Biochemist: The target is a TerB family tellurite resistance protein from Alteromonadales, possibly just one domain of it: MVYEENIIKMALYVACNDGVLSEEEEEQLVKSSLLNFPSLEQNKIDFWIEEFFEEDLLLENYCDKIAGLEDRLIALKIAIETASADGLDLRENLALSRVISYWNISWEEITSV

The starting design is a 74-residue minibinder: SPEREEAVANVKLGLMIVVVTGNYEKFAKKVAEQFDEDIVREAAEEALEEVKNPEYKERVRKAGDLALKKIKEQ

Predicted structure:
């Protein structure tokens, strides 16, 4: 439960690069989250989205709470899918780059999923 | 230059994203709008050297070729 929360909020942080969560990004986040966590209820995802915008935490706070490589790869997949839903602005996606660097994850690891 | 290196790195990140998502047309369109041909070519060359899995190499090549095609169509 707690680890799903941190994964989803990390993906939210990445997707909200400019401080806004688009309708397309929200729909994709819910879809990707339910695919990876089938027992999760959308009501919980909706609550965590609301909570995310209220708690104003740093990206690294969420990253530090996701410990294993497998969970980190799931988090990156959800984050990438969510951020890409309305077209990725490649020049401004610093958050995704920060996560990959912070966790020291390789191309091979990301593409093995 | 630092600005050029950043641009190359950003396109490489986009190539990583498109290999995961499969959204090649969206990637190519965005890259063509934001980056010069030489930046895209260099990023694709660097990514191809770094990716070892042949299937993912081919996906990177496909994405890079499509982006370059879009740039030439402008």
């Amino acid at each position: 439960m707690v680890y799903e929360e941190n994964i989803i909020k990390m993906a939210l942080y990445v997707a909200c690069n400019d401080g806004v969560l688009s309708e397309e990004e929200e729909e994709q986040l819910v879809k990707s989250s339910l695919l990876n966590f089938p027992s999760l209820e959308q009501n919980k995802i909706d609550f965590w989205i609301e909570e995310f915008f209220e708690e104003d935490l740093l990206l690294e706070n969420y990253c530090d709470k996701i410990a294993g490589l497998e969970d980190r790869l799931i988090a990156l997949k959800i984050a990438i899918e969510t951020a890409s839903a309305d077209g990725l602005d490649l020049r401004e996606n610093l958050a995704l780059s920060r996560v990959i660097s912070y966790w020291n994850i390789s191309w091979e690891e990301i593409t093995s999923v | 230059s630092p600005e050029r290196e950043e641009a190359v790195a950003n396109v490489k990140l986009g190539l990583m994203i498109v290999v995961v998502t499969g959204n090649y047309e969206k990637f190519a369109k965005k890259v063509a709008e934001q980056f010069d041909e030489d930046i895209v070519r260099e990023a694709a060359e660097e990514a191809l050297e770094e990716v070892k899995n042949p299937e993912y190499k081919e996906r990177v090549r496909k994405a890079g070729d499509l982006a370059l095609k879009k740039i030439k169509e402008q």

Where do they meet?

Structural biologist: On a largely hydrophobic helical surface of the target that includes I80, L96, W107 and I110, beside a loop running from L88 to R91. The binder's first helix lies across that surface, and its second reaches the loop. Residues we mention from 73 upward are the target's, and lower numbers are the binder's. All structures and effects here are computed, by comparing predicted interfaces, rather than measured.

Biochemist: What happens with K12->M and V20->I together, both in the first helix?

Structural biologist: The pair is predicted to be neutral, and neither is kept. Position 12 only grazes target W107 as either residue. Position 20 trades target I80 for I110, and binder M16 reaches I100, so the hydrophobic contacts shift without a clear benefit.

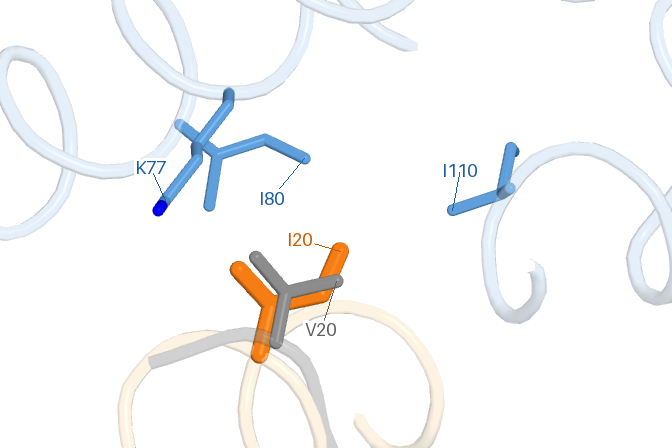
V20->I near target K77, I80 and I110, with the old side chain gray, the new one orange and target residues blue. Throughout, dashed lines are the polar contacts of just the one model drawn; the text counts only contacts that most of the models share.

Biochemist: And Y56->R, in the fourth helix?

Structural biologist: Predicted binding is about the same, so the starting design stays. The tyrosine lies against target T111 and hydrogen-bonds to its backbone. The arginine candidate cannot be placed reliably, so I can't say what replaces that.

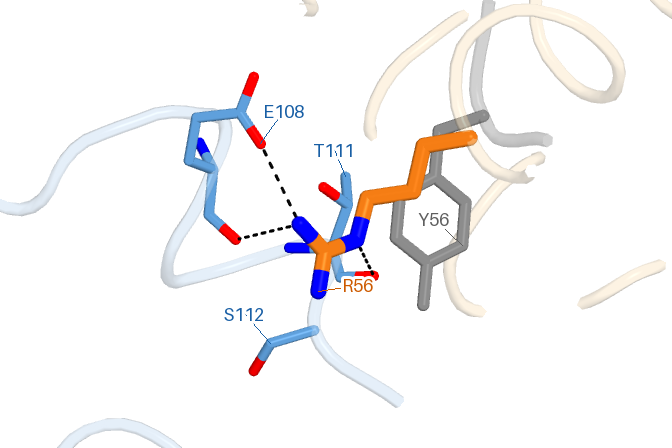
Y56->R with target E108, T111 and S112.

Biochemist: What about R59->K, in the same helix?

Structural biologist: That is also expected to be neutral, and is dropped. R59 has no consistent contact with the target in this design, and lysine keeps its charge, so there may be little to disturb. The candidate's placement is uncertain.

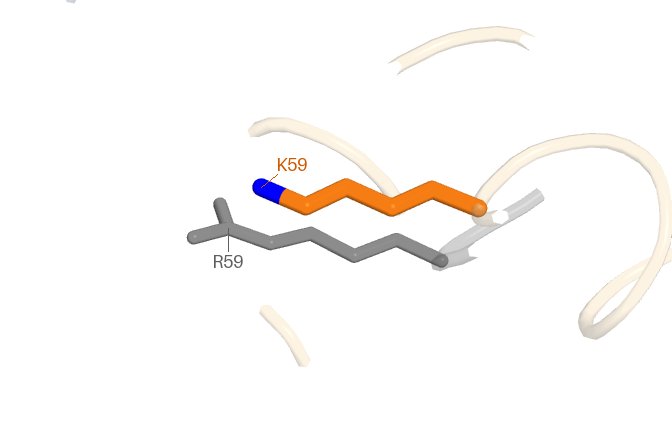
R59->K, with no target residue close enough to be drawn.

Biochemist: Suppose V20->I is paired with K30->I, in the second helix.

Structural biologist: Predicted binding is stronger, and this becomes the best design so far. K30 only skims target G87 and L88, whereas I30 rests against L90, a natural partner for a hydrophobic side chain. Position 20 moves from I80 to L73 and I110. Binder Q34 gains a hydrogen bond to the L88 backbone, while L13 loses L96 and I17 loses L88. The earlier neutral pair hints that I30 matters, but neither change is tested alone.

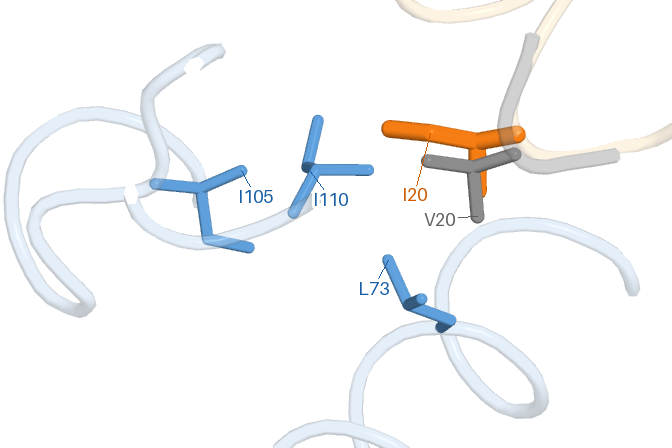
V20->I near target L73, I105 and I110, with the old binder laid onto the new pose.

Biochemist: What does M16->A do to that design?

Structural biologist: It is expected to hurt, so M16 stays. From the first helix, the methionine spreads over target S106, W107 and I110. The candidate has no dependable pose, but alanine is presumably too short to cover that patch.

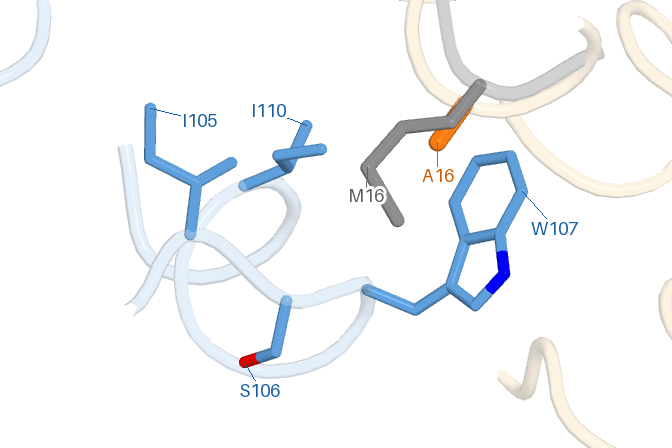
M16->A near target I105, S106, W107 and I110, with the candidate laid onto the earlier pose.

Biochemist: And N10->Y, earlier in that helix?

Structural biologist: Predicted binding is weaker. N10 only brushes target L90 and R91, and the tyrosine candidate's placement is unresolved. A bulky ring might crowd the loop, but such light contacts don't explain the result.

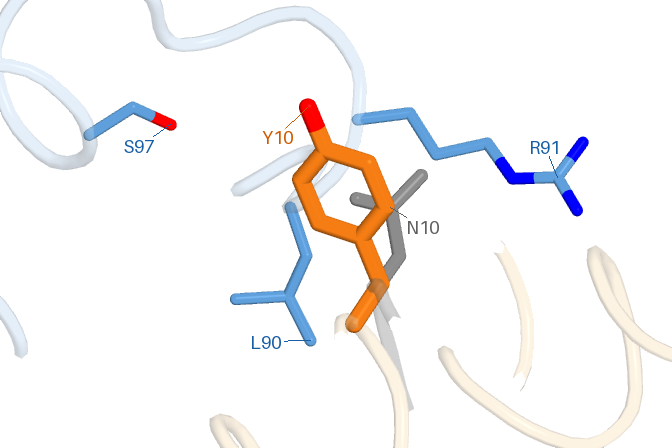
N10->Y with target L90, R91 and S97.

Biochemist: How does N10->D compare?

Structural biologist: It too is predicted to be deleterious, and N10 remains. Aspartate is about the size of asparagine and might seem a good partner for target R91, yet no reliable pose emerges. Bulk alone cannot account for both results.

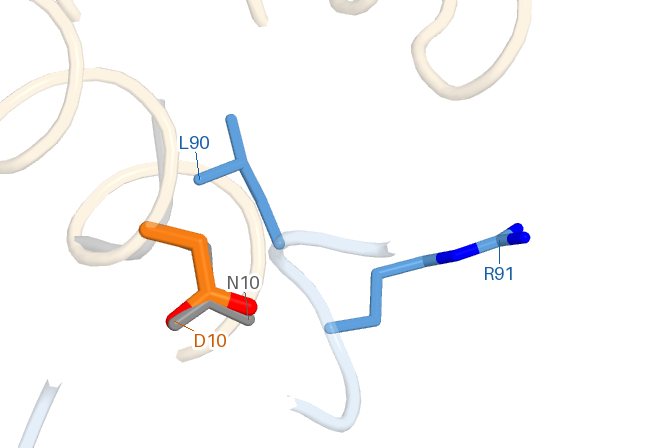
N10->D beside target L90 and R91, with the candidate laid onto the earlier pose.

Biochemist: What about Q34->I, in the second helix?

Structural biologist: That is expected to hurt badly. Q34 hydrogen-bonds to the backbone of target L88 and L90 and lies against D89 and R91. The candidate's position is uncertain, but isoleucine has no side-chain amide, so it probably leaves those backbone groups without a partner.

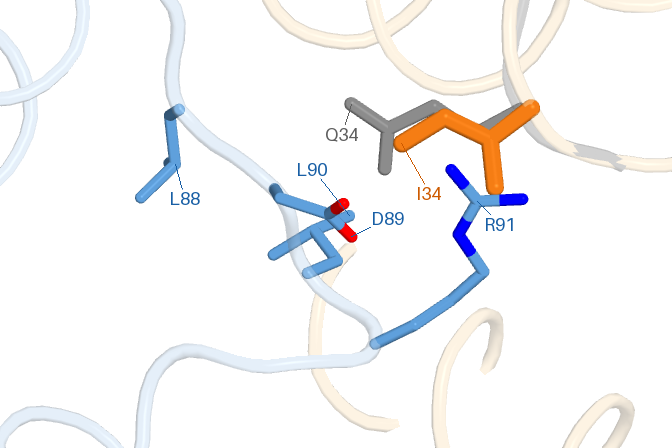
Q34->I beside target L88, D89, L90 and R91, with the candidate laid onto the earlier pose.

Biochemist: And F27->R, also in that helix?

Structural biologist: The prediction is weaker binding, so F27 stays. Its ring sits against target I80 and S84, whereas arginine touches L88 and the binder shifts. Binder L13 gains W107, V19 trades W107 for T111, I20 trades L73 for I80, and M16 loses S106. A flexible, charged side chain seems a poor substitute for a ring beside I80.

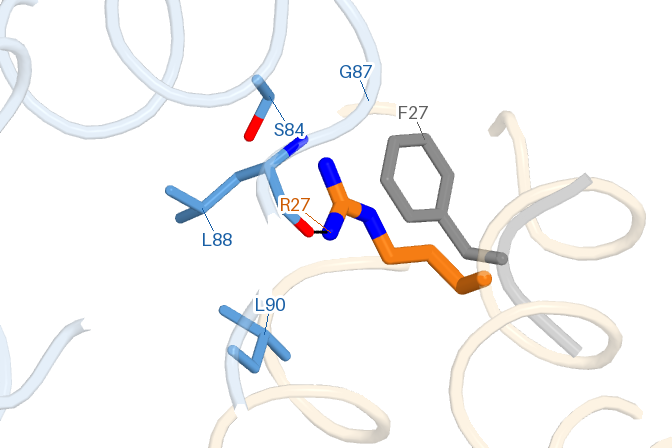
F27->R near target S84, G87, L88 and L90, with the old binder laid onto the new pose.

Biochemist: What comes of A7->E, near the start of the first helix?

Structural biologist: Predicted binding is much stronger, making this the best design so far. Alanine has no lasting contact with the target, while glutamate forms a salt bridge with R91. Binder Q34 also gains a backbone hydrogen bond with R91, so the charge pair may help settle the binder against the loop. Elsewhere M16 trades S106 for I100, V19 trades W107 for I110, and I20 leaves L73.

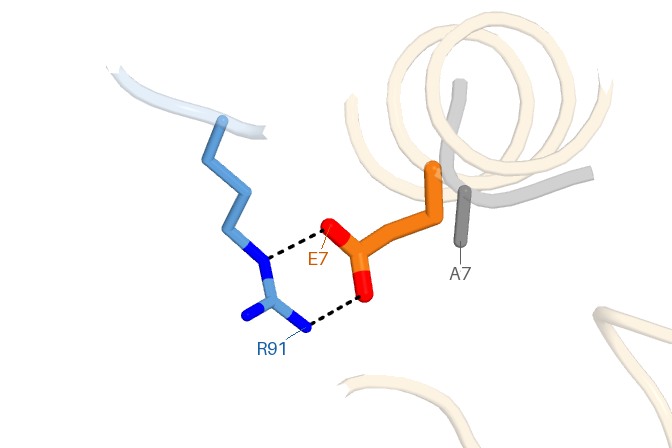
A7->E with target R91.

Biochemist: With E7 in place, what about F35->V, in the loop after the second helix?

Structural biologist: It is predicted to be strongly deleterious. The phenylalanine lies against target L90 and R91, and a broad ring suits both a leucine and the long stem of an arginine. Valine probably cannot span them, although the candidate's pose is too uncertain to show it.

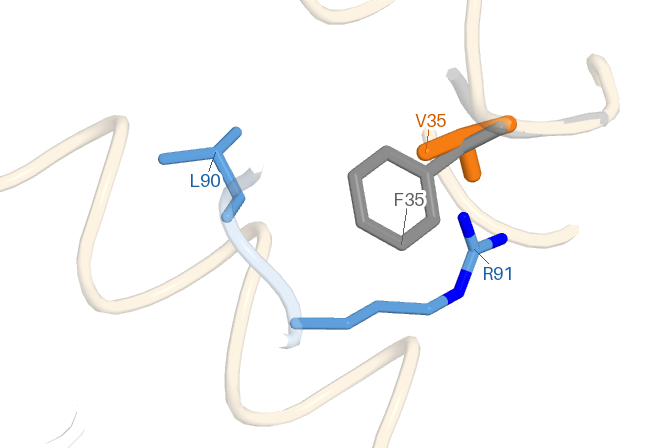
F35->V beside target L90 and R91, with the candidate laid onto the earlier pose.

Biochemist: How does Y56->R fare on this background?

Structural biologist: Here it is predicted to be beneficial, and joins E7, I20 and I30 in the best design so far. Like tyrosine, arginine rests against target T111 and S112, but it adds a salt bridge with E108. That seems to outweigh the loss of binder E50's hydrogen bond to W107. The same change is neutral in the starting design, so its value may depend on the other changes positioning the binder.

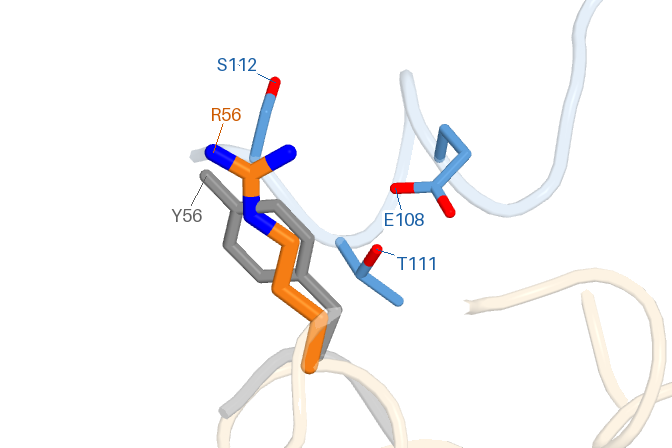
Y56->R with target E108, T111 and S112.

Biochemist: And R56->D at that same position?

Structural biologist: Predicted binding is far weaker, so arginine stays. Aspartate hydrogen-bonds to target T111 but gives up the salt bridge and the contact with S112. It is short and carries the same charge as E108, which probably makes it worse suited than either arginine or neutral tyrosine. Binder N10 also loses R91, V19 loses I110 and I20 loses L76, and new contacts such as I17 with L88 do not appear to compensate.

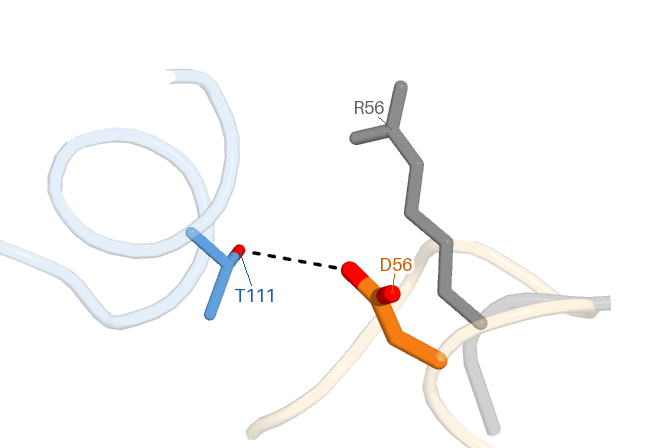
R56->D beside target T111, with the old binder laid onto the new pose.

Biochemist: What about K26->Q together with Q34->Y, both in the second helix?

Structural biologist: The pair is expected to hurt considerably. K26 hydrogen-bonds to target S84, and Q34 to the backbone along the L88 to R91 loop. The candidate cannot be placed with confidence. The isoleucine result makes losing Q34 a plausible cause, but the two changes can't be separated.

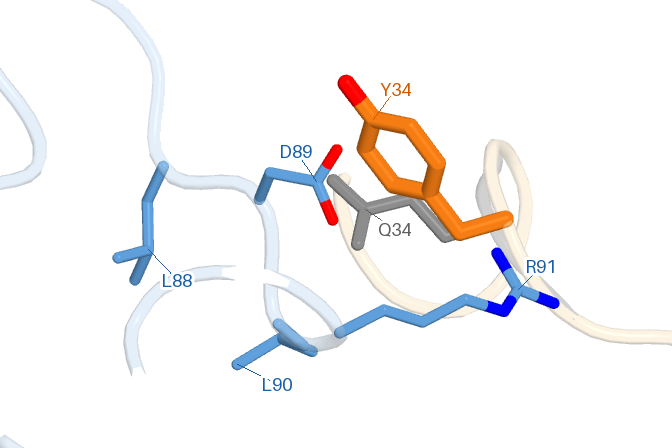
Q34->Y beside target L88, D89, L90 and R91, with the candidate laid onto the earlier pose.

Biochemist: And M16->P?

Structural biologist: That is predicted to be highly deleterious. Proline still touches target W107 and I110 but no longer reaches I100, which binder L13 picks up. Like alanine, it lacks methionine's reach, and with no backbone NH it may also strain the first helix.

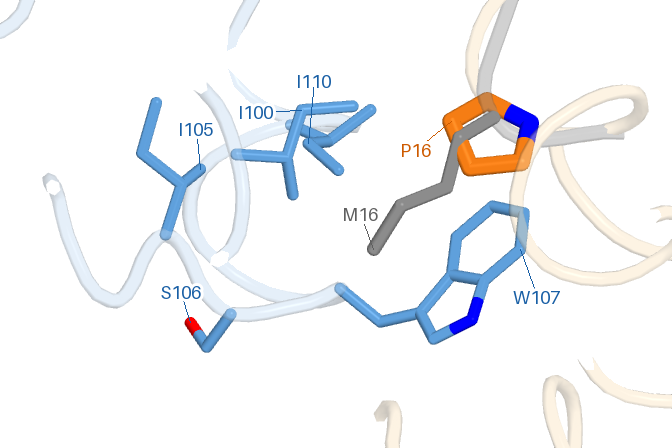
M16->P with target I100, I105, S106, W107 and I110.

Biochemist: What does N10->S do?

Structural biologist: Binding is predicted to be much weaker. In this design N10 lies against target R91, and the serine candidate has no trustworthy pose. Larger, charged and smaller replacements all fare worse, which suggests that asparagine's size and neutral amide both matter, though the contacts don't show why.

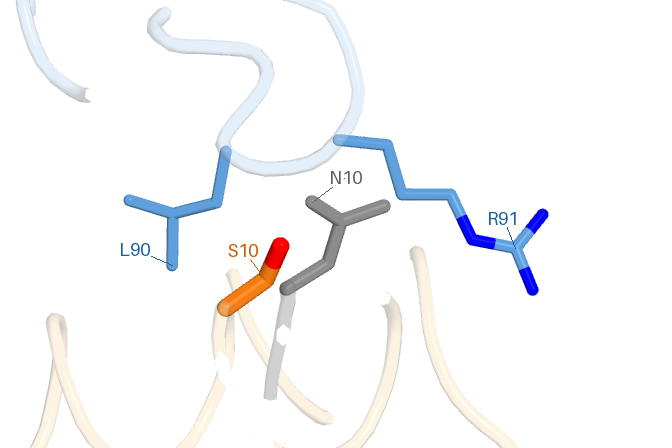
N10->S with target L90 and R91.

Biochemist: How about L13->F with I20->V, both in the first helix?

Structural biologist: Together they are expected to hurt a great deal, and neither is kept. L13 sits against target L96, while I20 now nestles among L76, K77, I80 and I110. Phenylalanine might overfill one spot or valine underfill the other, but with paired changes and an uncertain pose, neither can be singled out.

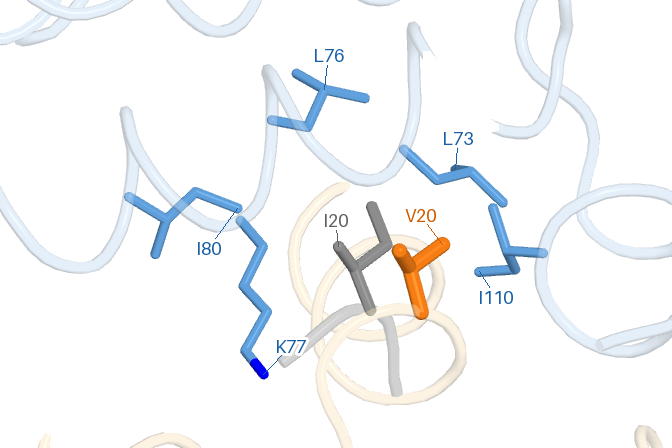
I20->V near target L73, L76, K77, I80 and I110, with the candidate laid onto the earlier pose.

Biochemist: And E50->D, in the third helix?

Structural biologist: The predicted effect is neutral, so E50 is retained. Both acids lie against target W107, and shortening the side chain appears to cost little. Binder V19 gains a contact with W107 and F27 one with L88, without a clear advantage.

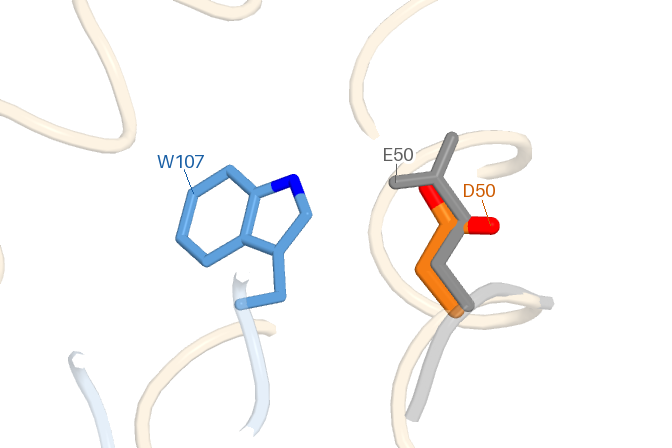
E50->D with target W107.

Biochemist: Which design comes out best overall?

Structural biologist: The one carrying A7->E, V20->I, K30->I and Y56->R. Its predicted binding is much stronger than the starting design's, and its interface is modelled with confidence. Its sequence is: SPEREEEVANVKLGLMIVVITGNYEKFAKIVAEQFDEDIVREAAEEALEEVKNPERKERVRKAGDLALKKIKEQ

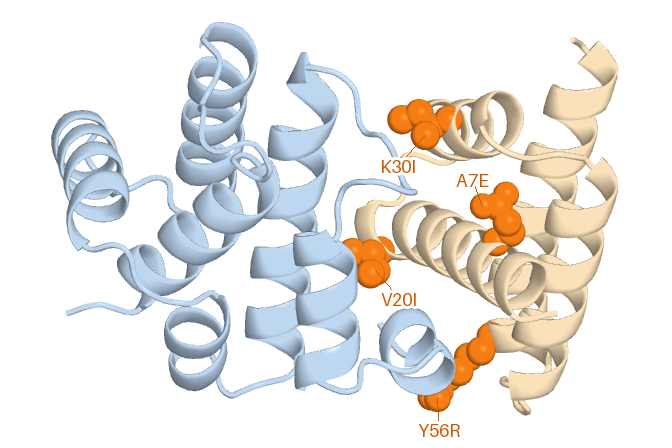
The whole final complex, with the target pale blue, the binder pale orange and side chains that differ from the start as orange spheres.

Biochemist: So what does this target want from a binder?

Structural biologist: The predictions favor a hydrophobic center with a salt bridge on either side. In the center, a long side chain at binder position 16 covers target I100, W107 and I110, and an aromatic ring at 27 meets I80. L13, I17 and I20 fill out that surface, although their separate contributions aren't established.

At the target's L88 to R91 loop, they favor glutamine at 34 for backbone hydrogen bonds, phenylalanine at 35 and asparagine at 10, with I30 against L90 in the best design. Glutamate at 7 pairs with target R91, and arginine at 56 pairs with E108, though its predicted benefit appears only alongside the other retained changes.

They disfavor alanine or proline at 16, arginine at 27, a small side chain at 35, an acid at 56, and the replacements tried at 10 and 34. Being near an opposite charge is not enough: beside target R91, an acid is expected to help at position 7 but to hurt at position 10.